Client: How does a binder cover a greasy patch with charged side chains along its rim? That is the site facing my 82-residue minibinder on a cyclic nucleotide-binding protein from Pseudomonadota.

Target: MSERFDFTKMFRGDEEVRALKAGDVLFREGDPGDLMYVVKSGDMEIMVRNHVLEQAGPGCIVGELALVDNSPRSATVTAVTDCEVIPIDRRGFTFMIQNTPFFALHVMGVLADRLRGMNVRPLAD

Starting binder: SEAAELDAIKAQRIIDRLKTLVLVFEAVGNPEFLKAAKSFKKLIKEAEKKKLSAKEILSKTDKIFKALSILSLLEDMYYNNQ

A model of the two together, with the target as the first chain:
Amino acid sequence: MSERFDFTKMFRGDEEVRALKAGDVLFREGDPGDLMYVVKSGDMEIMVRNHVLEQAGPGCIVGELALVDNSPRSATVTAVTDCEVIPIDRRGFTFMIQNTPFFALHVMGVLADRLRGMNVRPLAD
Amino acid sequence: SEAAELDAIKAQRIIDRLKTLVLVFEAVGNPEFLKAAKSFKKLIKEAEKKKLSAKEILSKTDKIFKALSILSLLEDMYYNNQ
């Protein structure tokens, strides 16, 4: 992904950051969890069962279903490179959506692009 | 079958994203986004009950985006907040 993600429009620099080394698992399918994460740096891979479904780079969002309900994690997310992620709970998510317009636009854009990308990019042969 | 199981996995991922999108739209709270959230909630319920394929869910999602001009609304918000 060559699109630049401007973290300074959404984050002040004092937010909690979690570091992961290449190969570390952020969470596994079936795990409990109540946080979503924004990828600050590095690349992550999203797998369900034996299928790599998505890649997630800077600006991407993983684990967001935890903010909607209490379902176990629906996928395994693994760091492909060394990564930094920003954990966000439901209250922090709601606060940021309501008080940081660039975050709201970013989240909506990422979700819309993923939905459209899946619709207009069928699997190659 | 493995192809059917992969489709169910993809369909569930799409549903999860729609659920998150609804949460965001409701948190933003503009009337246009609240209308969109209602439409997506109906689609989510239909998709779960009828076990819609990933393709069917995406097609219906695209129709909602177009019918409510959601992409234009997002673009307007983006430029108005720069």

Consultant: Every structure and effect here is computed, with no lab measurement behind it. Each variant is compared with the incumbent, the best design so far, and only an improvement replaces it.

Client: Is binding preserved when binder Arg17 goes to Thr?

Consultant: Preserved and greatly improved, the prediction says, so Thr17 is kept. On helix 1, Arg17 forms a salt bridge with target Glu54 but also sits near target Arg114. Threonine gives up the bridge, retains target Leu111 and Arg114, and adds Leu115. A compact, neutral side chain probably suits this spot better, though binder Arg13 now approaches that same positive charge.

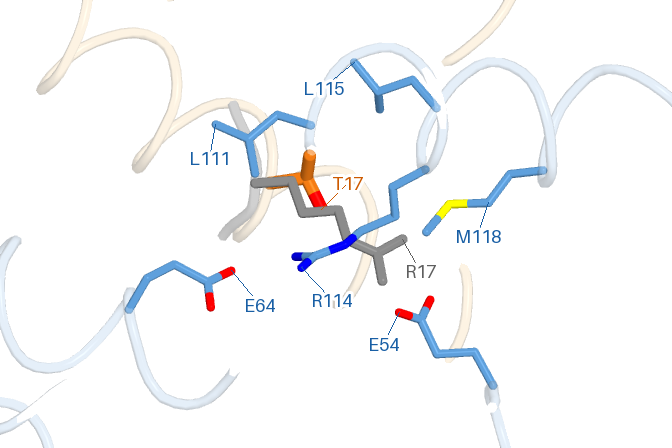
Arg17 to Thr, with the old side chain gray, the new one orange, and target residues including Glu54, Arg114 and Leu115 blue. These views use one predicted model apiece and draw its polar contacts as dashes; the text counts only contacts that most of the models share.

Client: Leu18 to Phe: good idea or bad idea?

Consultant: Neither, really; predicted binding holds steady. Both helix 1 side chains meet target Leu115, and the ring finds no further partner. Leu18 stays.

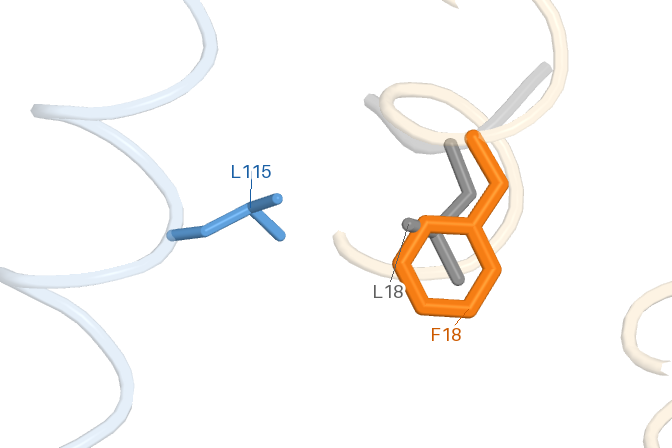
Leu18 to Phe beside target Leu115.

Client: Would the Thr20 to Arg variant outcompete the incumbent?

Consultant: No, it is expected to lose badly. Thr20, on helix 1, rests against target Glu64 and Leu111. Arginine gains a salt bridge to target Asp69 and a hydrogen bond to Ser71, but approaches Arg114. The binder shifts, and its Glu5, Leu6 and Ile9 lose contacts. Bulk and repulsion plausibly outweigh the new bonds.

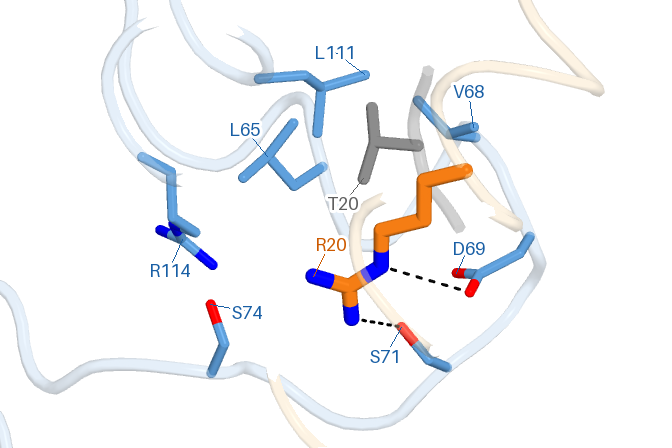
Thr20 to Arg among target Asp69, Ser71, Leu111 and Arg114.

Client: Verdict on Tyr78 to Phe?

Consultant: Neutral, as modelled. This helix 4 ring keeps target Leu105 and trades Phe5 for Phe102, so the hydroxyl looks dispensable. Tyr78 remains.

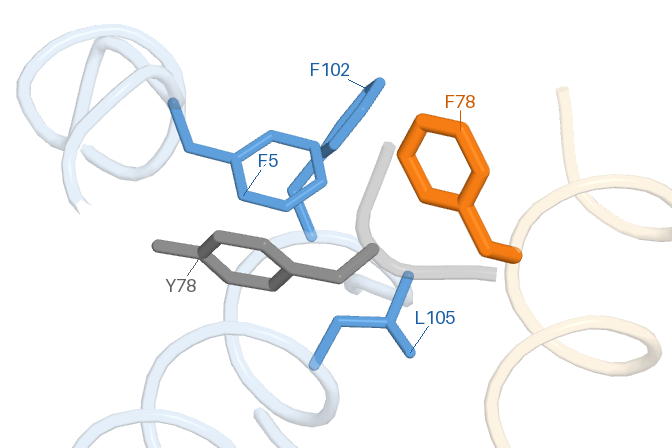
Tyr78 to Phe near target Phe5, Phe102 and Leu105, with the old binder laid onto the new pose.

Client: With Thr20 to Asn, would the binder hold on more firmly?

Consultant: No, less firmly, by prediction. Asparagine touches target Glu64 and Val68 but loses Leu111. Both replacements here are more polar than threonine and lack its methyl group, suggesting that a small, partly nonpolar side chain fits better.

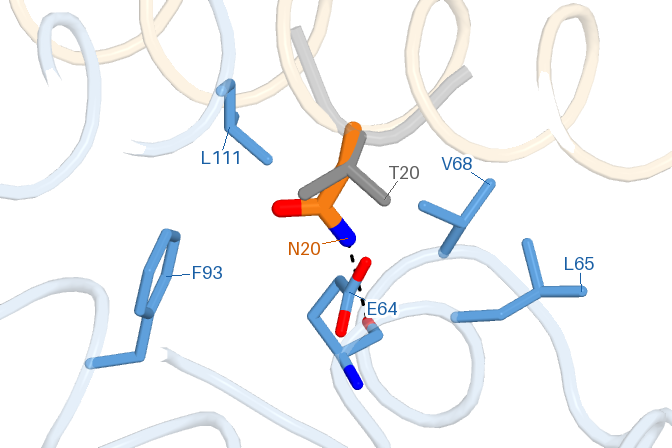
Thr20 to Asn with target Glu64, Val68 and Leu111.

Client: Does binding survive Glu5 to Tyr?

Consultant: Yes, predicted binding is essentially preserved. Near the start of helix 1, a salt bridge to target Arg49 gives way to a hydrogen bond and packing with that residue, apparently an even trade. Glu5 stays.

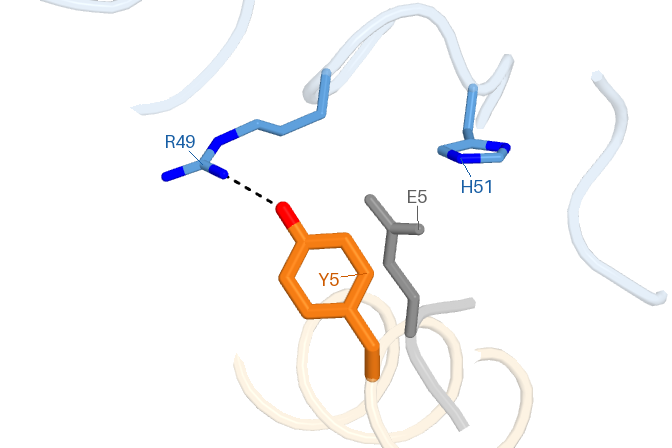
Glu5 to Tyr near target Arg49 and His51.

Client: Is Phe33 to Tyr a good idea or a bad one?

Consultant: Neither; computed binding is level. Either ring reaches from helix 2 to target Met108, and the hydroxyl adds no partner. Phe33 remains.

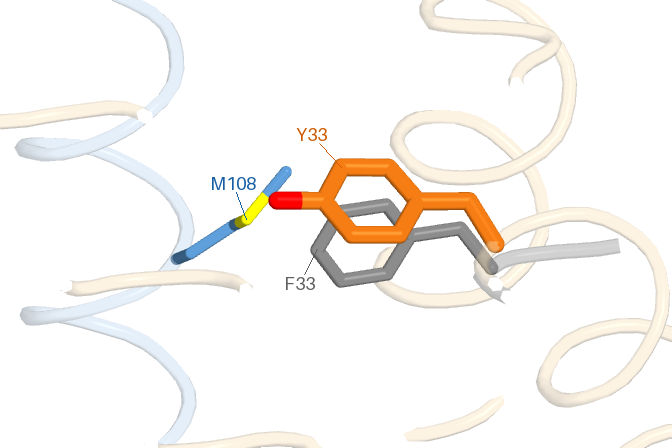
Phe33 to Tyr beside target Met108.

Client: Would Glu5 to Asp beat the incumbent?

Consultant: Plausibly not; they are modelled as evenly matched. The shorter acid loses the salt bridge to target Arg49 and has no stable contact, which suggests that this bridge contributes little.

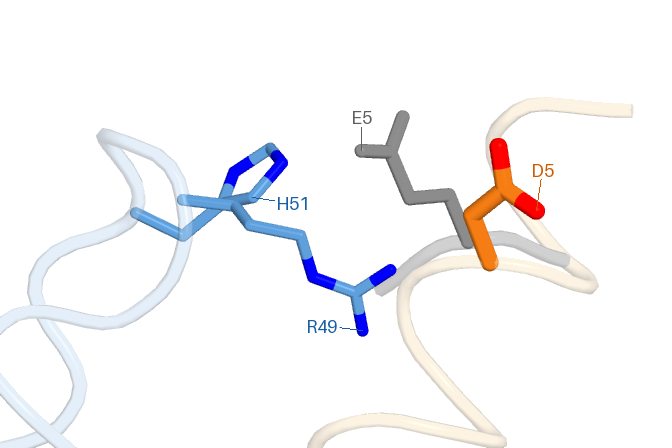
Glu5 to Asp near target Arg49 and His51.

Client: Your verdict on Ala27 to Leu?

Consultant: Strongly beneficial in the prediction, and carried forward. Late in helix 1, alanine touches target Ile97 and makes a backbone hydrogen bond to Gln98. Leucine keeps both while also nestling against target Phe93, Thr94 and Gln98. It probably fills hydrophobic space that a lone methyl leaves open.

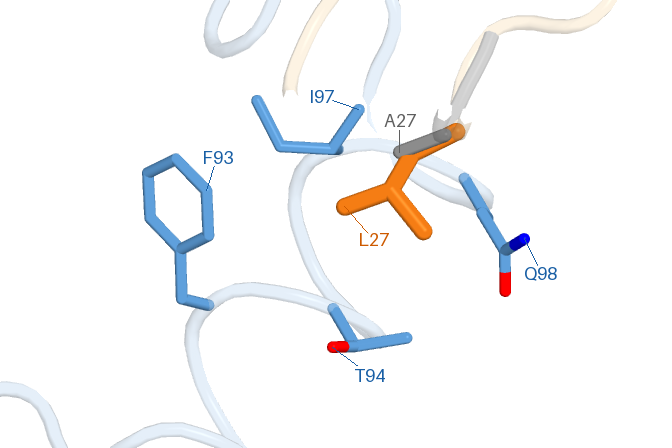
Ala27 to Leu among target Phe93, Thr94, Ile97 and Gln98.

Client: Would Asp16 to Arg give a firmer hold?

Consultant: No, a weaker one is expected. Either helix 1 residue touches target Leu65, but binder Arg13 and Thr17 lose their packing against target Arg114, and Thr17 its hydrogen bond there. Reversing the charge may unsettle an already positive neighbourhood.

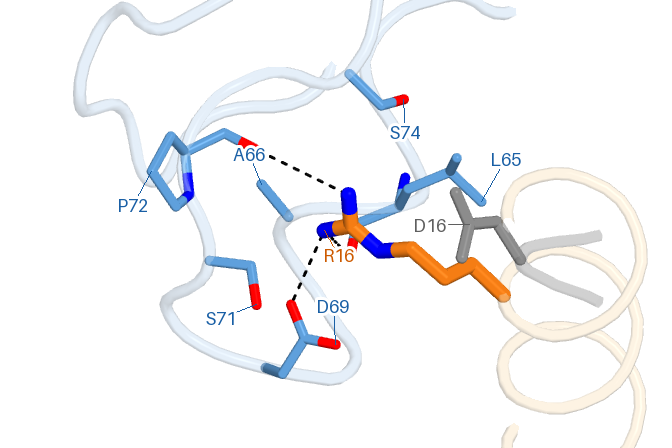
Asp16 to Arg with target Leu65, Asp69 and Ser74.

Client: Is binding preserved in the Leu74 to Met variant?

Consultant: Preserved and improved, as computed, so Met74 joins the incumbent. This helix 4 position keeps target Leu105 and Met108 and adds Met1. Methionine's longer, flexible chain may follow that nonpolar surface more closely.

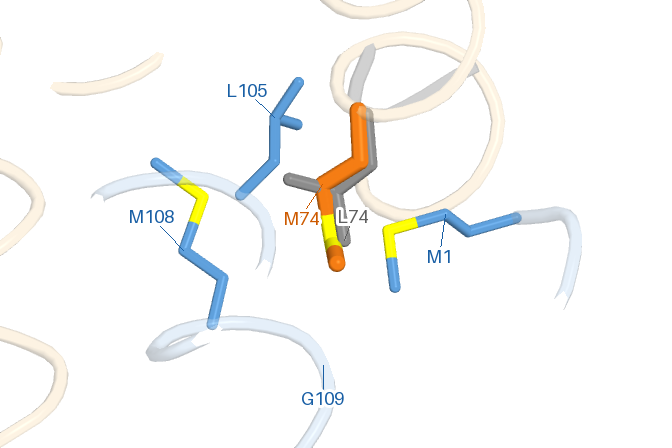
Leu74 to Met among target Met1, Leu105 and Met108.

Client: Phe33 to Pro: good or bad for binding?

Consultant: Bad; predicted binding drops sharply. The contact with target Met108 disappears, and binder Thr20, Leu27 and Met77 also lose contacts. Proline lacks the backbone hydrogen that helices use for bonding, so it may distort helix 2 besides removing the ring that tyrosine preserves.

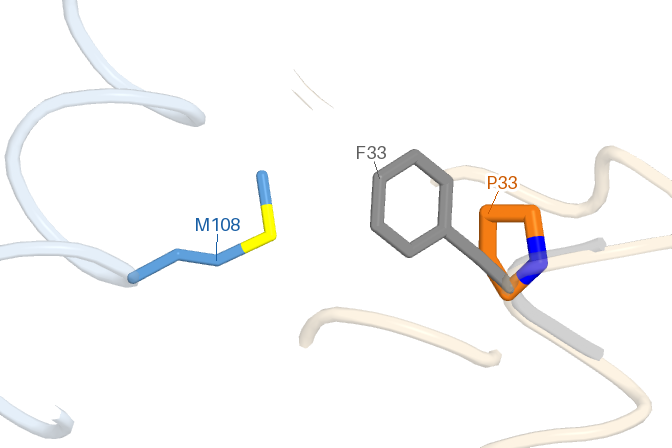
Phe33 to Pro beside target Met108.

Client: Would Glu48 to Lys outcompete the incumbent?

Consultant: Probably not; the prediction has them even. Neither helix 2 residue makes a lasting target contact. A salt bridge appears between binder Lys19 and target Asp69, without evident benefit.

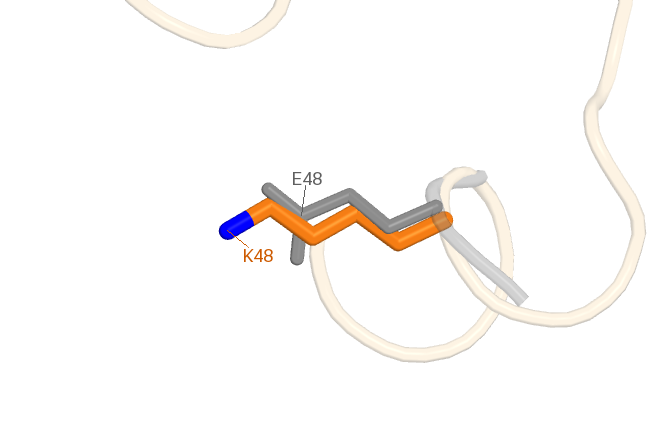
Glu48 to Lys, with no target residue close enough to draw.

Client: And the verdict on Glu75 to Asp?

Consultant: Computed to be neutral. On helix 4, glutamate only grazes target Met1, and aspartate has no steady partner. Binder Leu6 and Lys10 lose target Leu123 at no apparent net cost.

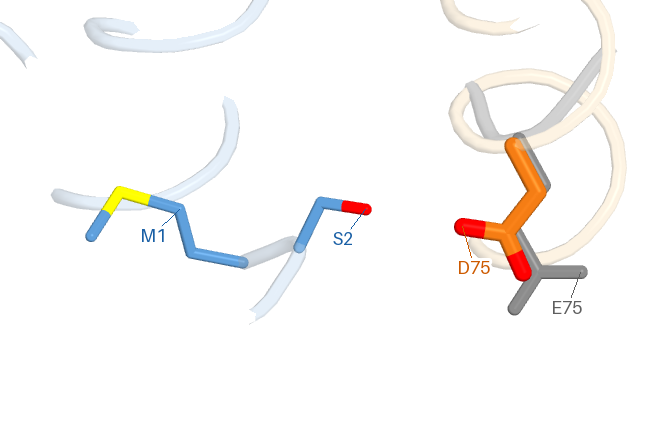
Glu75 to Asp near target Met1 and Ser2.

Client: Would Lys19 to Val tighten the grip?

Consultant: No, the modelled grip is about as firm as before. This helix 1 lysine merely brushes target Val68 and Asp69. Valine settles against Val68 while binder Thr20 loses that contact, so the changes may cancel.

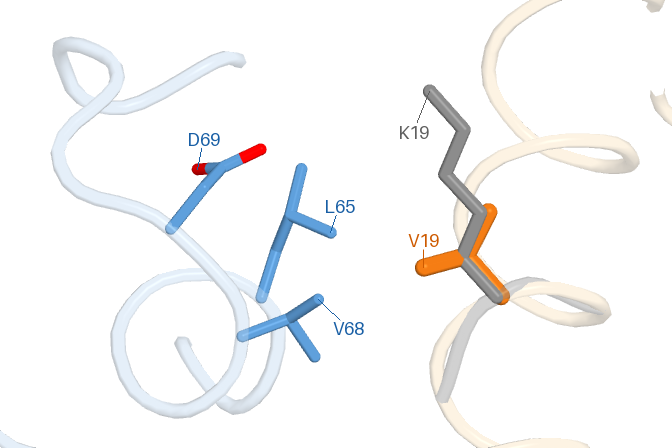
Lys19 to Val with target Leu65, Val68 and Asp69.

Client: Is binding retained with Lys19 to Gly?

Consultant: Yes, essentially, by prediction. Glycine scarcely reaches target Val68, and binder Thr20 again loses it. With lysine, valine and glycine faring alike, this side chain seems to matter little. Lys19 stays.

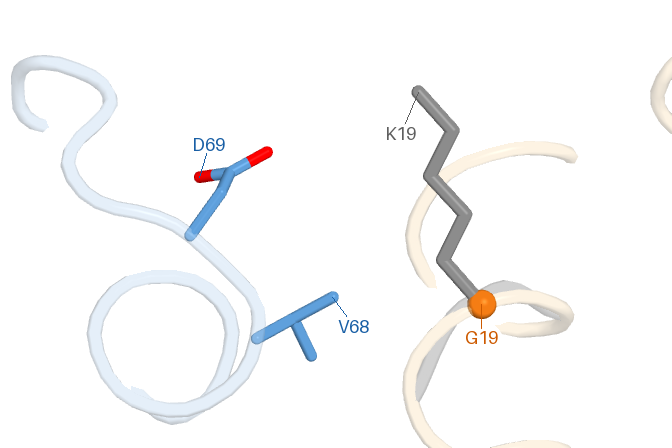
Lys19 to Gly near target Val68 and Asp69.

Client: Glu5 to Asp on the present incumbent: good idea or bad?

Consultant: Neither; expected binding is about the same. Both acids only skim target Arg49 here, consistent with the earlier tolerance at this position.

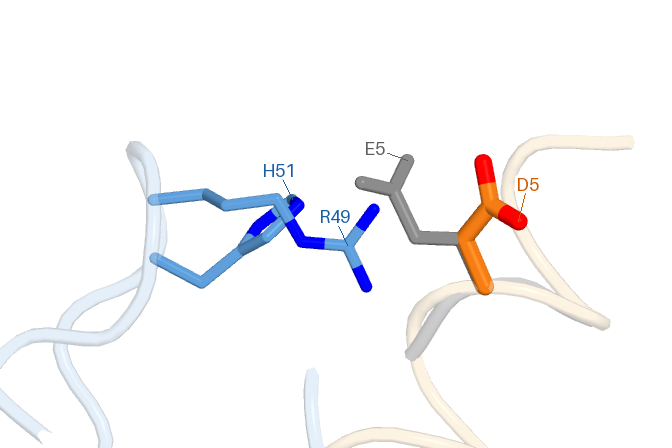
Glu5 to Asp alongside target Arg49 and His51.

Client: Which design comes out best?

Consultant: The one combining Arg17 to Thr, Ala27 to Leu and Leu74 to Met. It is predicted to bind far better than the start, with a confidently modelled interface.

Final binder: SEAAELDAIKAQRIIDTLKTLVLVFELVGNPEFLKAAKSFKKLIKEAEKKKLSAKEILSKTDKIFKALSILSLMEDMYYNNQ

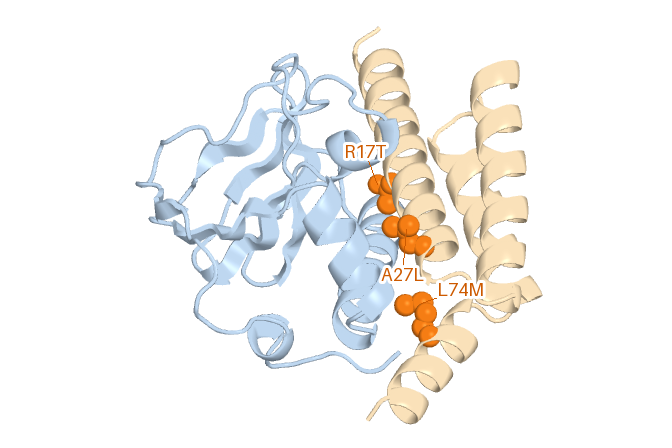
The whole final complex, with the target pale blue, the binder pale orange and the substituted side chains as orange spheres.

Client: So what does this target want from a binder?

Consultant: The predictions favor nonpolar coverage, mainly from helices 1 and 4. Binder Leu21, Val24, Phe25 and Phe33 gather around target Met108, while binder Leu23, Val24 and Leu27 cover target Phe93, although several of those positions go untested. The preferred side chains are leucine over alanine at 27, flexible methionine at 74, and compact threonines at 17 and 20 beside target Leu111. Either phenylalanine or tyrosine serves at 33 and 78.

They disfavor arginine at binder positions 16, 17 and 20, plausibly because target Arg114 lies along that stretch, as well as asparagine at 20 and proline at 33. The substitutions tried at 5, 18, 19, 48 and 75 make little difference. At this site, well-fitted hydrophobic contact appears to be worth more than an extra salt bridge.